# Mutating a minibinder against a Bacteroidales hydrolase

The target is a hydrolase from Bacteroidales, possibly a single domain of it.

Target sequence: MIIAVDFDGTIHDGQWPGIGRPLPNAREEINALRAEGHYIIIWTCREGRRQTEMVNWLLEQDIHFDRVNDHRPDQVTAYGSDARKVYAHCYVDDKNAGGMLPWKDIALWIRRQEAAYKAAMEGVGKEGTA

The starting 65-residue minibinder: QKRTYYKVRLKVLKDNDPDSEEESQKEFYAYPTPSGKWRVELSPGSSISFLADPENFVILSEVEV

Co-folded model of the target and the binder:
Amino acid sequence: MIIAVDFDGTIHDGQWPGIGRPLPNAREEINALRAEGHYIIIWTCREGRRQTEMVNWLLEQDIHFDRVNDHRPDQVTAYGSDARKVYAHCYVDDKNAGGMLPWKDIALWIRRQEAAYKAAMEGVGKEGTA
Amino acid sequence: QKRTYYKVRLKVLKDNDPDSEEESQKEFYAYPTPSGKWRVELSPGSSISFLADPENFVILSEVEV
């Protein structure tokens, strides 16, 4: 799945404009999800030097991602659109209505959604070949 | 087919100073795009990438990959 993940307050606990420590399990779960084939887009309000600082920090913390504030390329081609809203199957942000779950629970939810998505895509494939 | 890349270092903040011109020591590979922004890749052809304005990095050299 494509997962859009906010940075400030979502990956780390620092006070704006600073960067703090990674949130509990953020690194471990993000890296595991990416290793499982999920596509990680960092979707942040940071720009300019604050964004490059974020990229540098993510690499120093060994937190893996694919893109920053950008669509996965096949989504732009498929929809012919480069909208400001990053396309994702899941959005992880500490500002979600109702708040943010602990990272372990987020990862569990994402894995359940992927299983349901794969089951649906297998049904489409079987119908297409049958 | 080879693409011309530029080795770059990112400009970052020093002590949260918005006017700092500190450079990260990590080297990336970048090329310009039609939008005027540059595609910055962790390594040539990497899916790990982001777009940046050229004012936010320092060009070290031109490389052919």

The target site centres on a helix bearing Arg49, Arg50, Thr52, Glu53, Val55, Asn56 and Leu59, beside a loop running from Ile63 to Asp70. All structures and outcomes here are computed predictions, untested by experiment. Each step mutates the running best binder.

## Leu42Tyr + Ser49Ala

Binder Leu42 grazes target Leu59, and binder Ser49 shares a backbone hydrogen bond with target Asp66. Does predicted binding get better or worse with Leu42Tyr + Ser49Ala?

Much worse, most likely. No reliable pose emerges. Alanine can make the same backbone bond, so the bulkier tyrosine is a suspect, but neither mutation is tested alone.

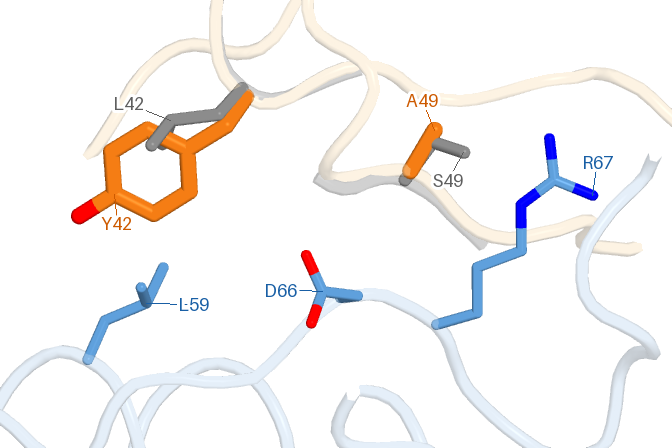
Leu42Tyr + Ser49Ala laid onto the earlier pose, with old side chains gray, new ones orange, and target Leu59, Asp66 and Arg67 blue. Throughout, dashed lines are the polar contacts of just the one model drawn; the description keeps to bonds found in a majority of the models.

## Leu10Gln + Phe50Trp

Binder Leu10 rests on target Thr52 and Val55, and binder Phe50 on target Val55 and Val68. Does Leu10Gln + Phe50Trp gain or lose predicted affinity?

It loses a great deal, and the binder cannot be placed with confidence. Added polarity, added bulk or both may disrupt the hydrophobic packing around target Val55.

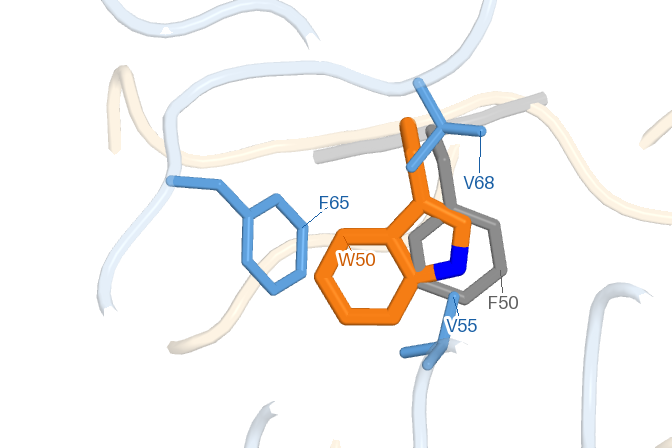
Phe50Trp with target Val55, Phe65 and Val68.

## Leu10Arg

Here only Leu10, the strand residue against target Thr52 and Val55, changes. Following Leu10Arg, how does the binder compare with the running best?

It is predicted to bind far worse, with no dependable pose. A long, charged side chain probably suits this largely nonpolar patch poorly.

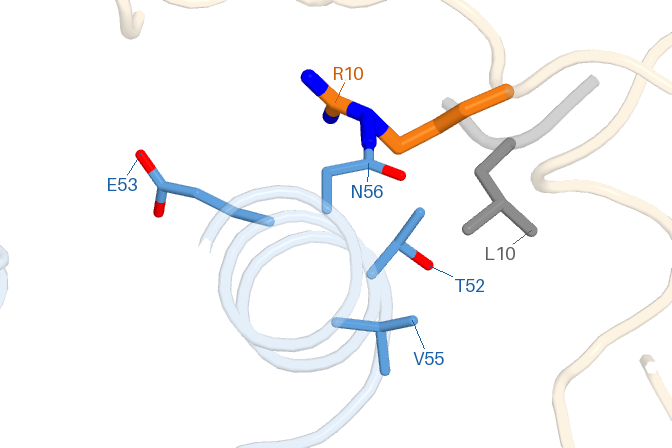
Leu10Arg with target Thr52, Glu53, Val55 and Asn56.

## Asn16Gln + Leu51Met

Binder Asn16 brushes target Pro17, Gly18, Arg50 and Glu53, while binder Leu51 skims target Gln51 and Asp70. Is predicted binding better or worse with Asn16Gln + Leu51Met?

Most likely neither, so the starting design stays. Binder Gln16 settles against target Gly18 and binder Met51 remains peripheral. Target Asn56 trades a hydrogen bond from binder Ser24 for packing with binder Val12, changes that may offset each other.

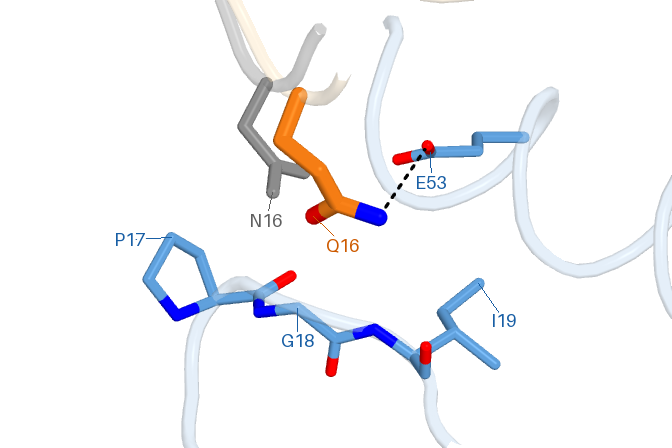
Asn16Gln with target Pro17, Gly18, Ile19 and Glu53.

## Lys11Gln + Asn56Glu

Binder Lys11 lies against the like-charged target Arg49 and makes a backbone hydrogen bond to target Thr52. Binder Asn56 touches target Gly48 and hydrogen-bonds to target Arg49. Does Lys11Gln + Asn56Glu gain or lose affinity?

It loses predicted affinity. Both new residues keep their packing, but target Arg49 loses its bonds to binder positions 21, 55 and 56, gaining one to binder Ser20. Disturbing this network may outweigh any relief of charge repulsion.

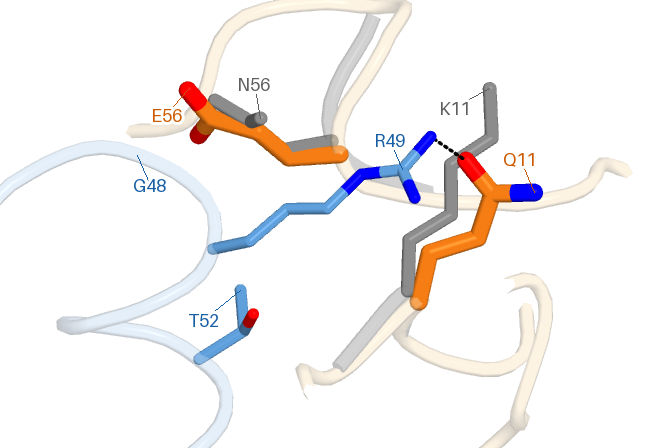
Lys11Gln + Asn56Glu with target Gly48, Arg49 and Thr52.

## Ser24Thr

Ser24, in a binder loop, hydrogen-bonds to target Asn56. How does Ser24Thr compare with the running best?

It is predicted to bind better and is carried forward. Threonine replaces the hydrogen bond with packing against target Asn56, and binder Phe28 reaches target Val55. The extra methyl group plausibly gives a closer fit against the helix.

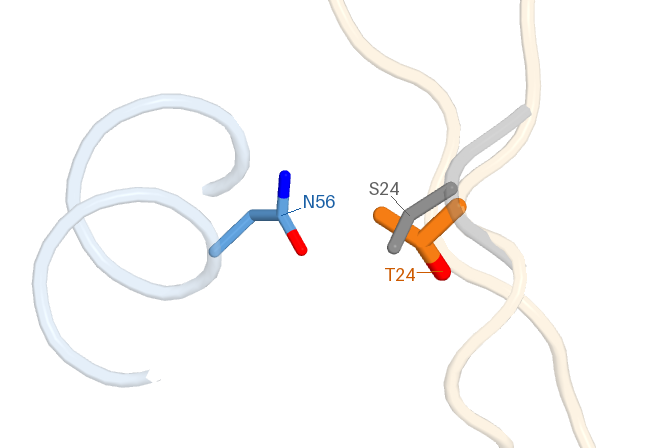
Ser24Thr with target Asn56.

## Leu13Pro + Lys26Arg

Binder Leu13 lies against target Arg49 and Arg50, while binder Lys26 only just reaches target Leu59. Does predicted binding improve or worsen with Leu13Pro + Lys26Arg?

It most likely improves, and both mutations are kept. Proline retains both contacts and adds target Glu53, while the new arginine leans on target Leu59. Either gain in packing could be responsible.

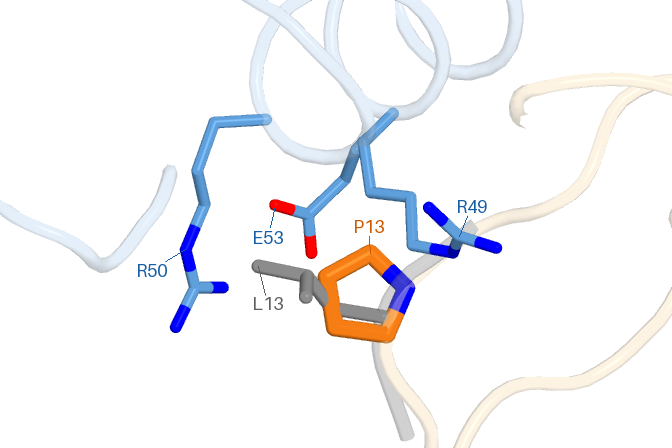
Leu13Pro with target Arg49, Arg50 and Glu53.

## Ile48Trp + Ser49Gln

Binder loop residue Ile48 touches target Arg34 and Phe65, and its neighbour Ser49 pairs with the backbone of target Asp66. Does Ile48Trp + Ser49Gln gain or lose affinity?

Predicted affinity falls sharply. Tryptophan meets target Val55, Leu59 and Phe65, while glutamine keeps the backbone bond and adds target Arg67. However, binder Lys11 loses target Arg49 and Thr52, suggesting that the added bulk shifts the binder.

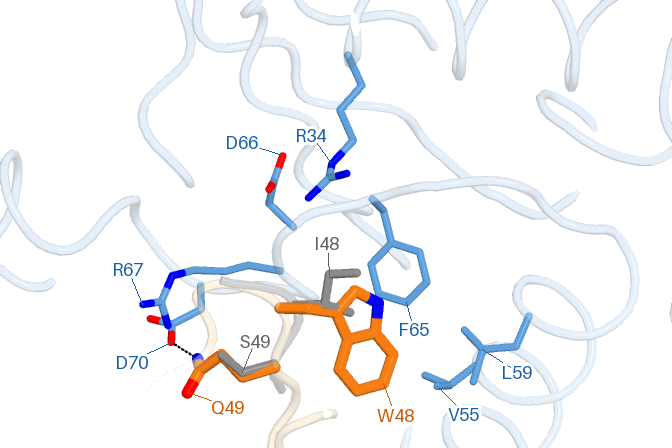
Ile48Trp + Ser49Gln with target Arg34, Val55, Leu59, Phe65, Asp66 and Arg67.

## Arg39Lys + Ile48Glu

Binder Arg39 forms a salt bridge with target Asp70, near target Arg67, and binder Ile48 sits against target Arg34 and Phe65. Following Arg39Lys + Ile48Glu, how does binding compare?

It is expected to be far worse, and no trustworthy pose results. Lysine may bridge less well, or glutamate may be repelled by target Asp66.

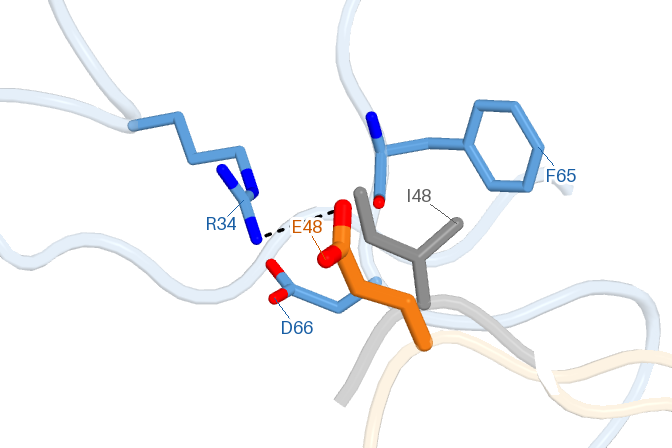
Ile48Glu with target Arg34, Phe65 and Asp66.

## Leu10Ile + Phe28Ile

Binder Leu10 covers target Thr52 and Val55, and binder Phe28 covers target Leu59. Is predicted binding better or worse with Leu10Ile + Phe28Ile?

Far worse, most likely. Binder Ile10 exchanges target Val55 for target Asn56, and binder Ile28 makes no lasting contact. Both remain hydrophobic, so shape and reach appear to matter.

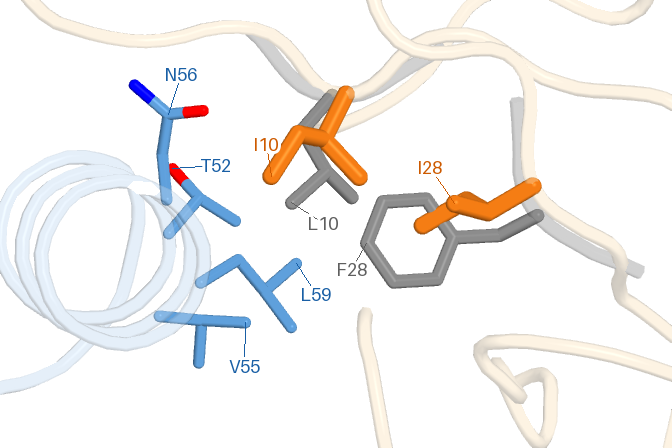
Leu10Ile + Phe28Ile with target Thr52, Val55, Asn56 and Leu59.

## Asn16Gly

In the running best, binder loop residue Asn16 has no stable target contact. Does Asn16Gly gain or lose affinity?

It loses modelled affinity. Glycine grazes target Glu60 and binder Val12 gains target Asn56, but binder Lys11 loses target Arg49 and Thr52. A more flexible loop may unsettle the adjoining strand.

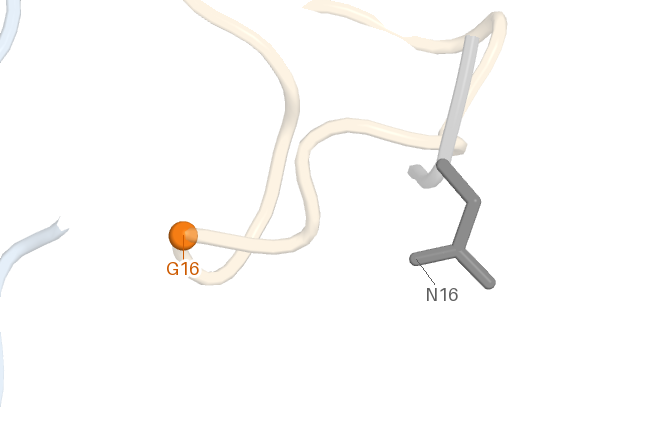
Asn16Gly, with the old binder laid onto the new pose and no target residue near enough to draw.

## Phe28Ile + Arg39Lys

Binder Phe28 rests on target Leu59, and binder Arg39 pairs with target Asp70. How does Phe28Ile + Arg39Lys compare with the running best?

It is predicted to bind much worse, without a reliable pose. Both mutations appear in earlier losing pairs, so the aromatic ring, the arginine's salt bridge or both may be needed.

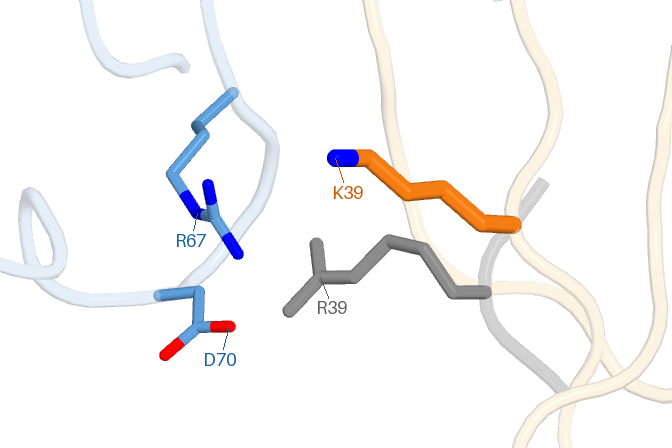
Arg39Lys with target Arg67 and Asp70.

## Ile48Arg

Binder Ile48 contacts target Arg34 and Phe65. Does predicted binding get better or worse with Ile48Arg?

Better, most likely, and this becomes the running best. Arginine lies along target Arg34 and His64 and hydrogen-bonds to the backbone of target Phe65. That bond, from a slender and flexible side chain, seems to outweigh the nearby positive charge.

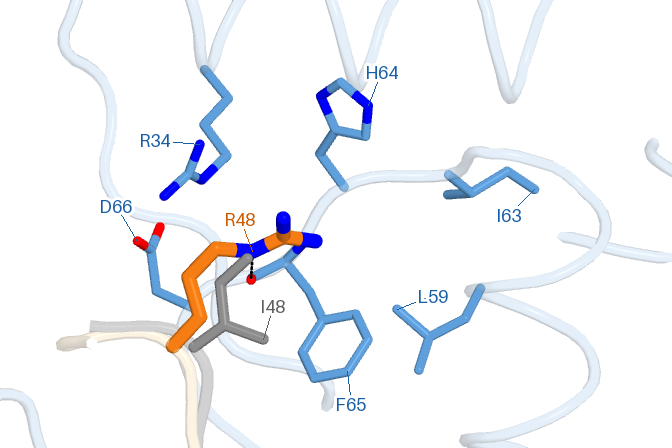
Ile48Arg with target Arg34, His64, Phe65 and their neighbours.

## Lys11Glu + Asn16Tyr

Binder Lys11 touches target Arg49 and makes a backbone bond to target Thr52, while binder Asn16 brushes target Arg50. Does Lys11Glu + Asn16Tyr gain or lose affinity?

It loses heavily in the prediction, and no convincing pose remains. Glutamate might be expected to attract target Arg49, so simple charge pairing does not explain this. The bulky tyrosine could also be the cause.

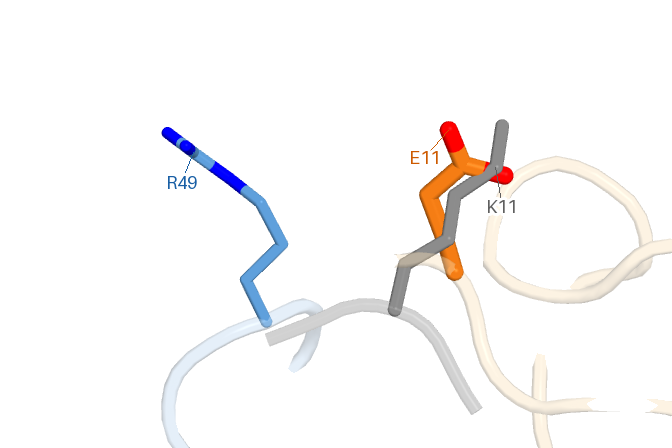
Lys11Glu with target Arg49.

## Arg26Met + Glu55Asp

Binder Arg26 leans on target Leu59, and binder Glu55 makes a backbone hydrogen bond to target Arg49. Following Arg26Met + Glu55Asp, how does binding compare?

It is predicted to be far worse. Both interactions survive, so the contacts do not explain the loss.

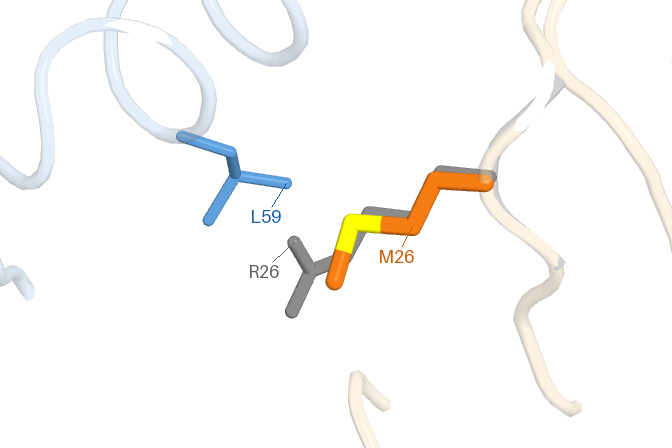
Arg26Met with target Leu59.

## Val12Ile + Glu21Pro

Binder Val12 sits against target Thr52 and Glu53, and binder Glu21 forms a salt bridge with target Arg49. Is predicted binding better or worse with Val12Ile + Glu21Pro?

Better, most likely, and both are carried forward. Isoleucine keeps valine's contacts, and proline replaces the salt bridge with packing. Binder Lys11 no longer rests on target Arg49, but binder Asn16 and Pro18 gain backbone hydrogen bonds to target Arg50 and Arg49, respectively. The new proline may shape the preceding loop, though isoleucine could also contribute.

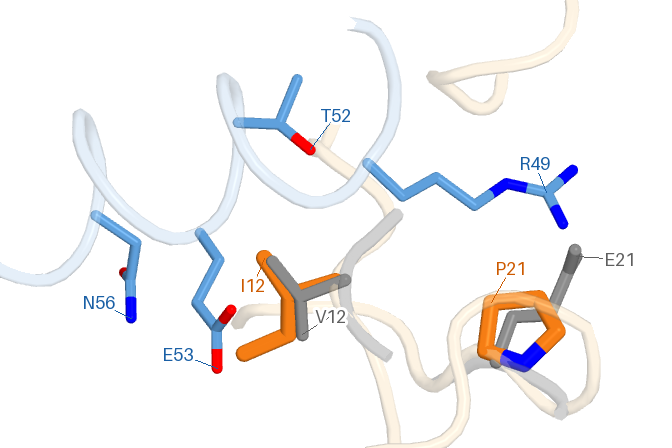
Val12Ile + Glu21Pro with target Arg49, Thr52, Glu53 and Asn56.

## Lys11Asp + Pro18Val

Binder Lys11 makes a backbone bond to target Thr52, while binder Pro18 engages target Arg49 and Arg50. Does Lys11Asp + Pro18Val gain or lose affinity?

Computed affinity drops steeply. Neither new residue holds a contact, and binder Leu10 and Pro13 lose some packing. Aspartate may suit the strand poorly, or the loop may need proline's rigidity.

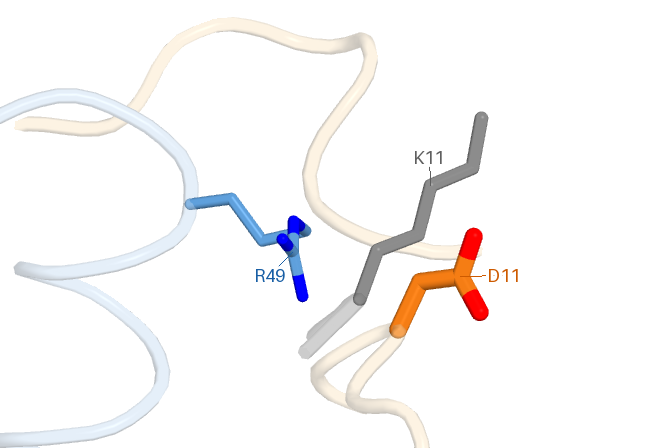
Lys11Asp with target Arg49.

## Glu64Gln

Glu64, in the binder's C-terminal strand, has no persistent target contact. How does Glu64Gln compare with the running best?

It is predicted to bind comparably and is not kept. Glutamine also stays clear of the target, which probably explains the lack of effect.

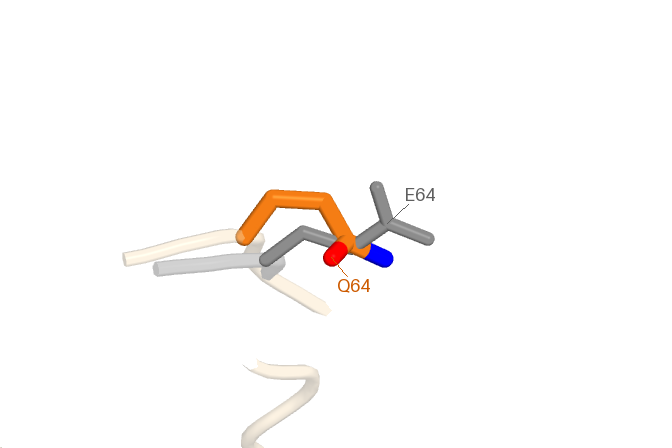
Glu64Gln, with no target residue near enough to draw.

## Ser20Asp

Binder loop residue Ser20 makes no lasting target contact. Does predicted binding improve or worsen with Ser20Asp?

It most likely worsens greatly, leaving no reliable pose. The contacts offer no explanation, though the new charge might distort the loop or repel target Glu60.

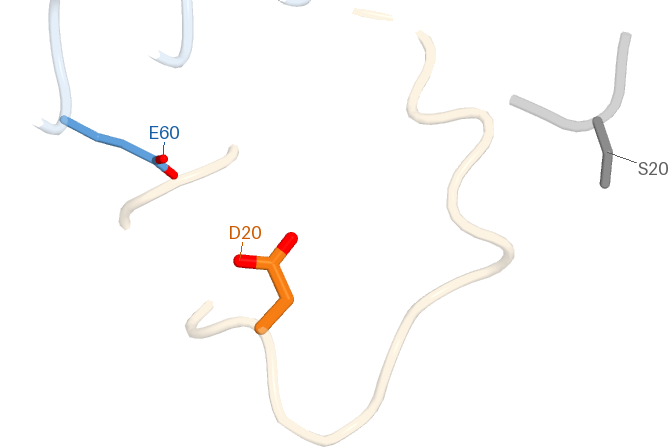
Ser20Asp laid onto the earlier pose, with target Glu60.

## What this target wants from a binder

The best design carries Val12Ile + Leu13Pro + Glu21Pro + Ser24Thr + Lys26Arg + Ile48Arg. It is predicted to bind far better than the start, with a confidently modelled interface.

Its sequence: QKRTYYKVRLKIPKDNDPDSPEETQREFYAYPTPSGKWRVELSPGSSRSFLADPENFVILSEVEV

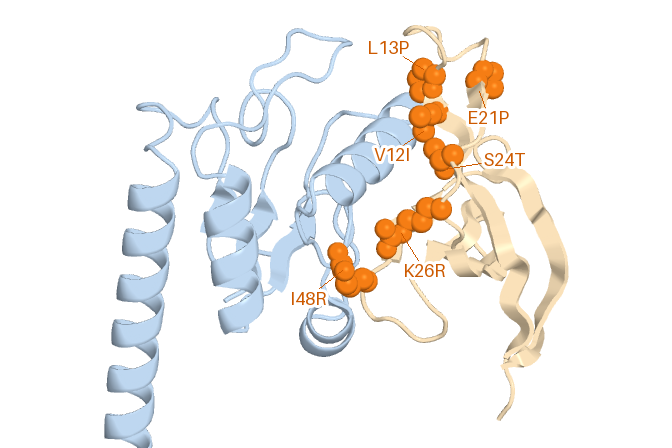
The final complex, with the target pale blue, the binder pale orange and mutated side chains as orange spheres.

The predictions favor close hydrophobic packing over target Thr52, Val55, Leu59 and Val68, supplied by binder Leu10, Phe28 and Phe50. Only Leu10 is tested alone, but every variant altering these three fares far worse. Along the same helix they favor binder Thr24 and, as pairs, Pro13 with Arg26 and Ile12 with Pro21. Target Arg49 and Arg50 are well served by proline packing and hydrogen bonds from binder positions 16, 18, 55 and 56.

At the target's loop, the predictions favor binder Arg48 reaching the backbone of target Phe65, binder Ser49 pairing with the backbone of target Asp66, and binder Arg39 bridging to target Asp70.

They disfavor arginine at binder position 10, glycine at 16 and aspartate at 20. Acidic residues at binder positions 11, 48 and 56 also lose, though only tested in pairs, so a nearby target arginine is not enough reason to add a negative charge.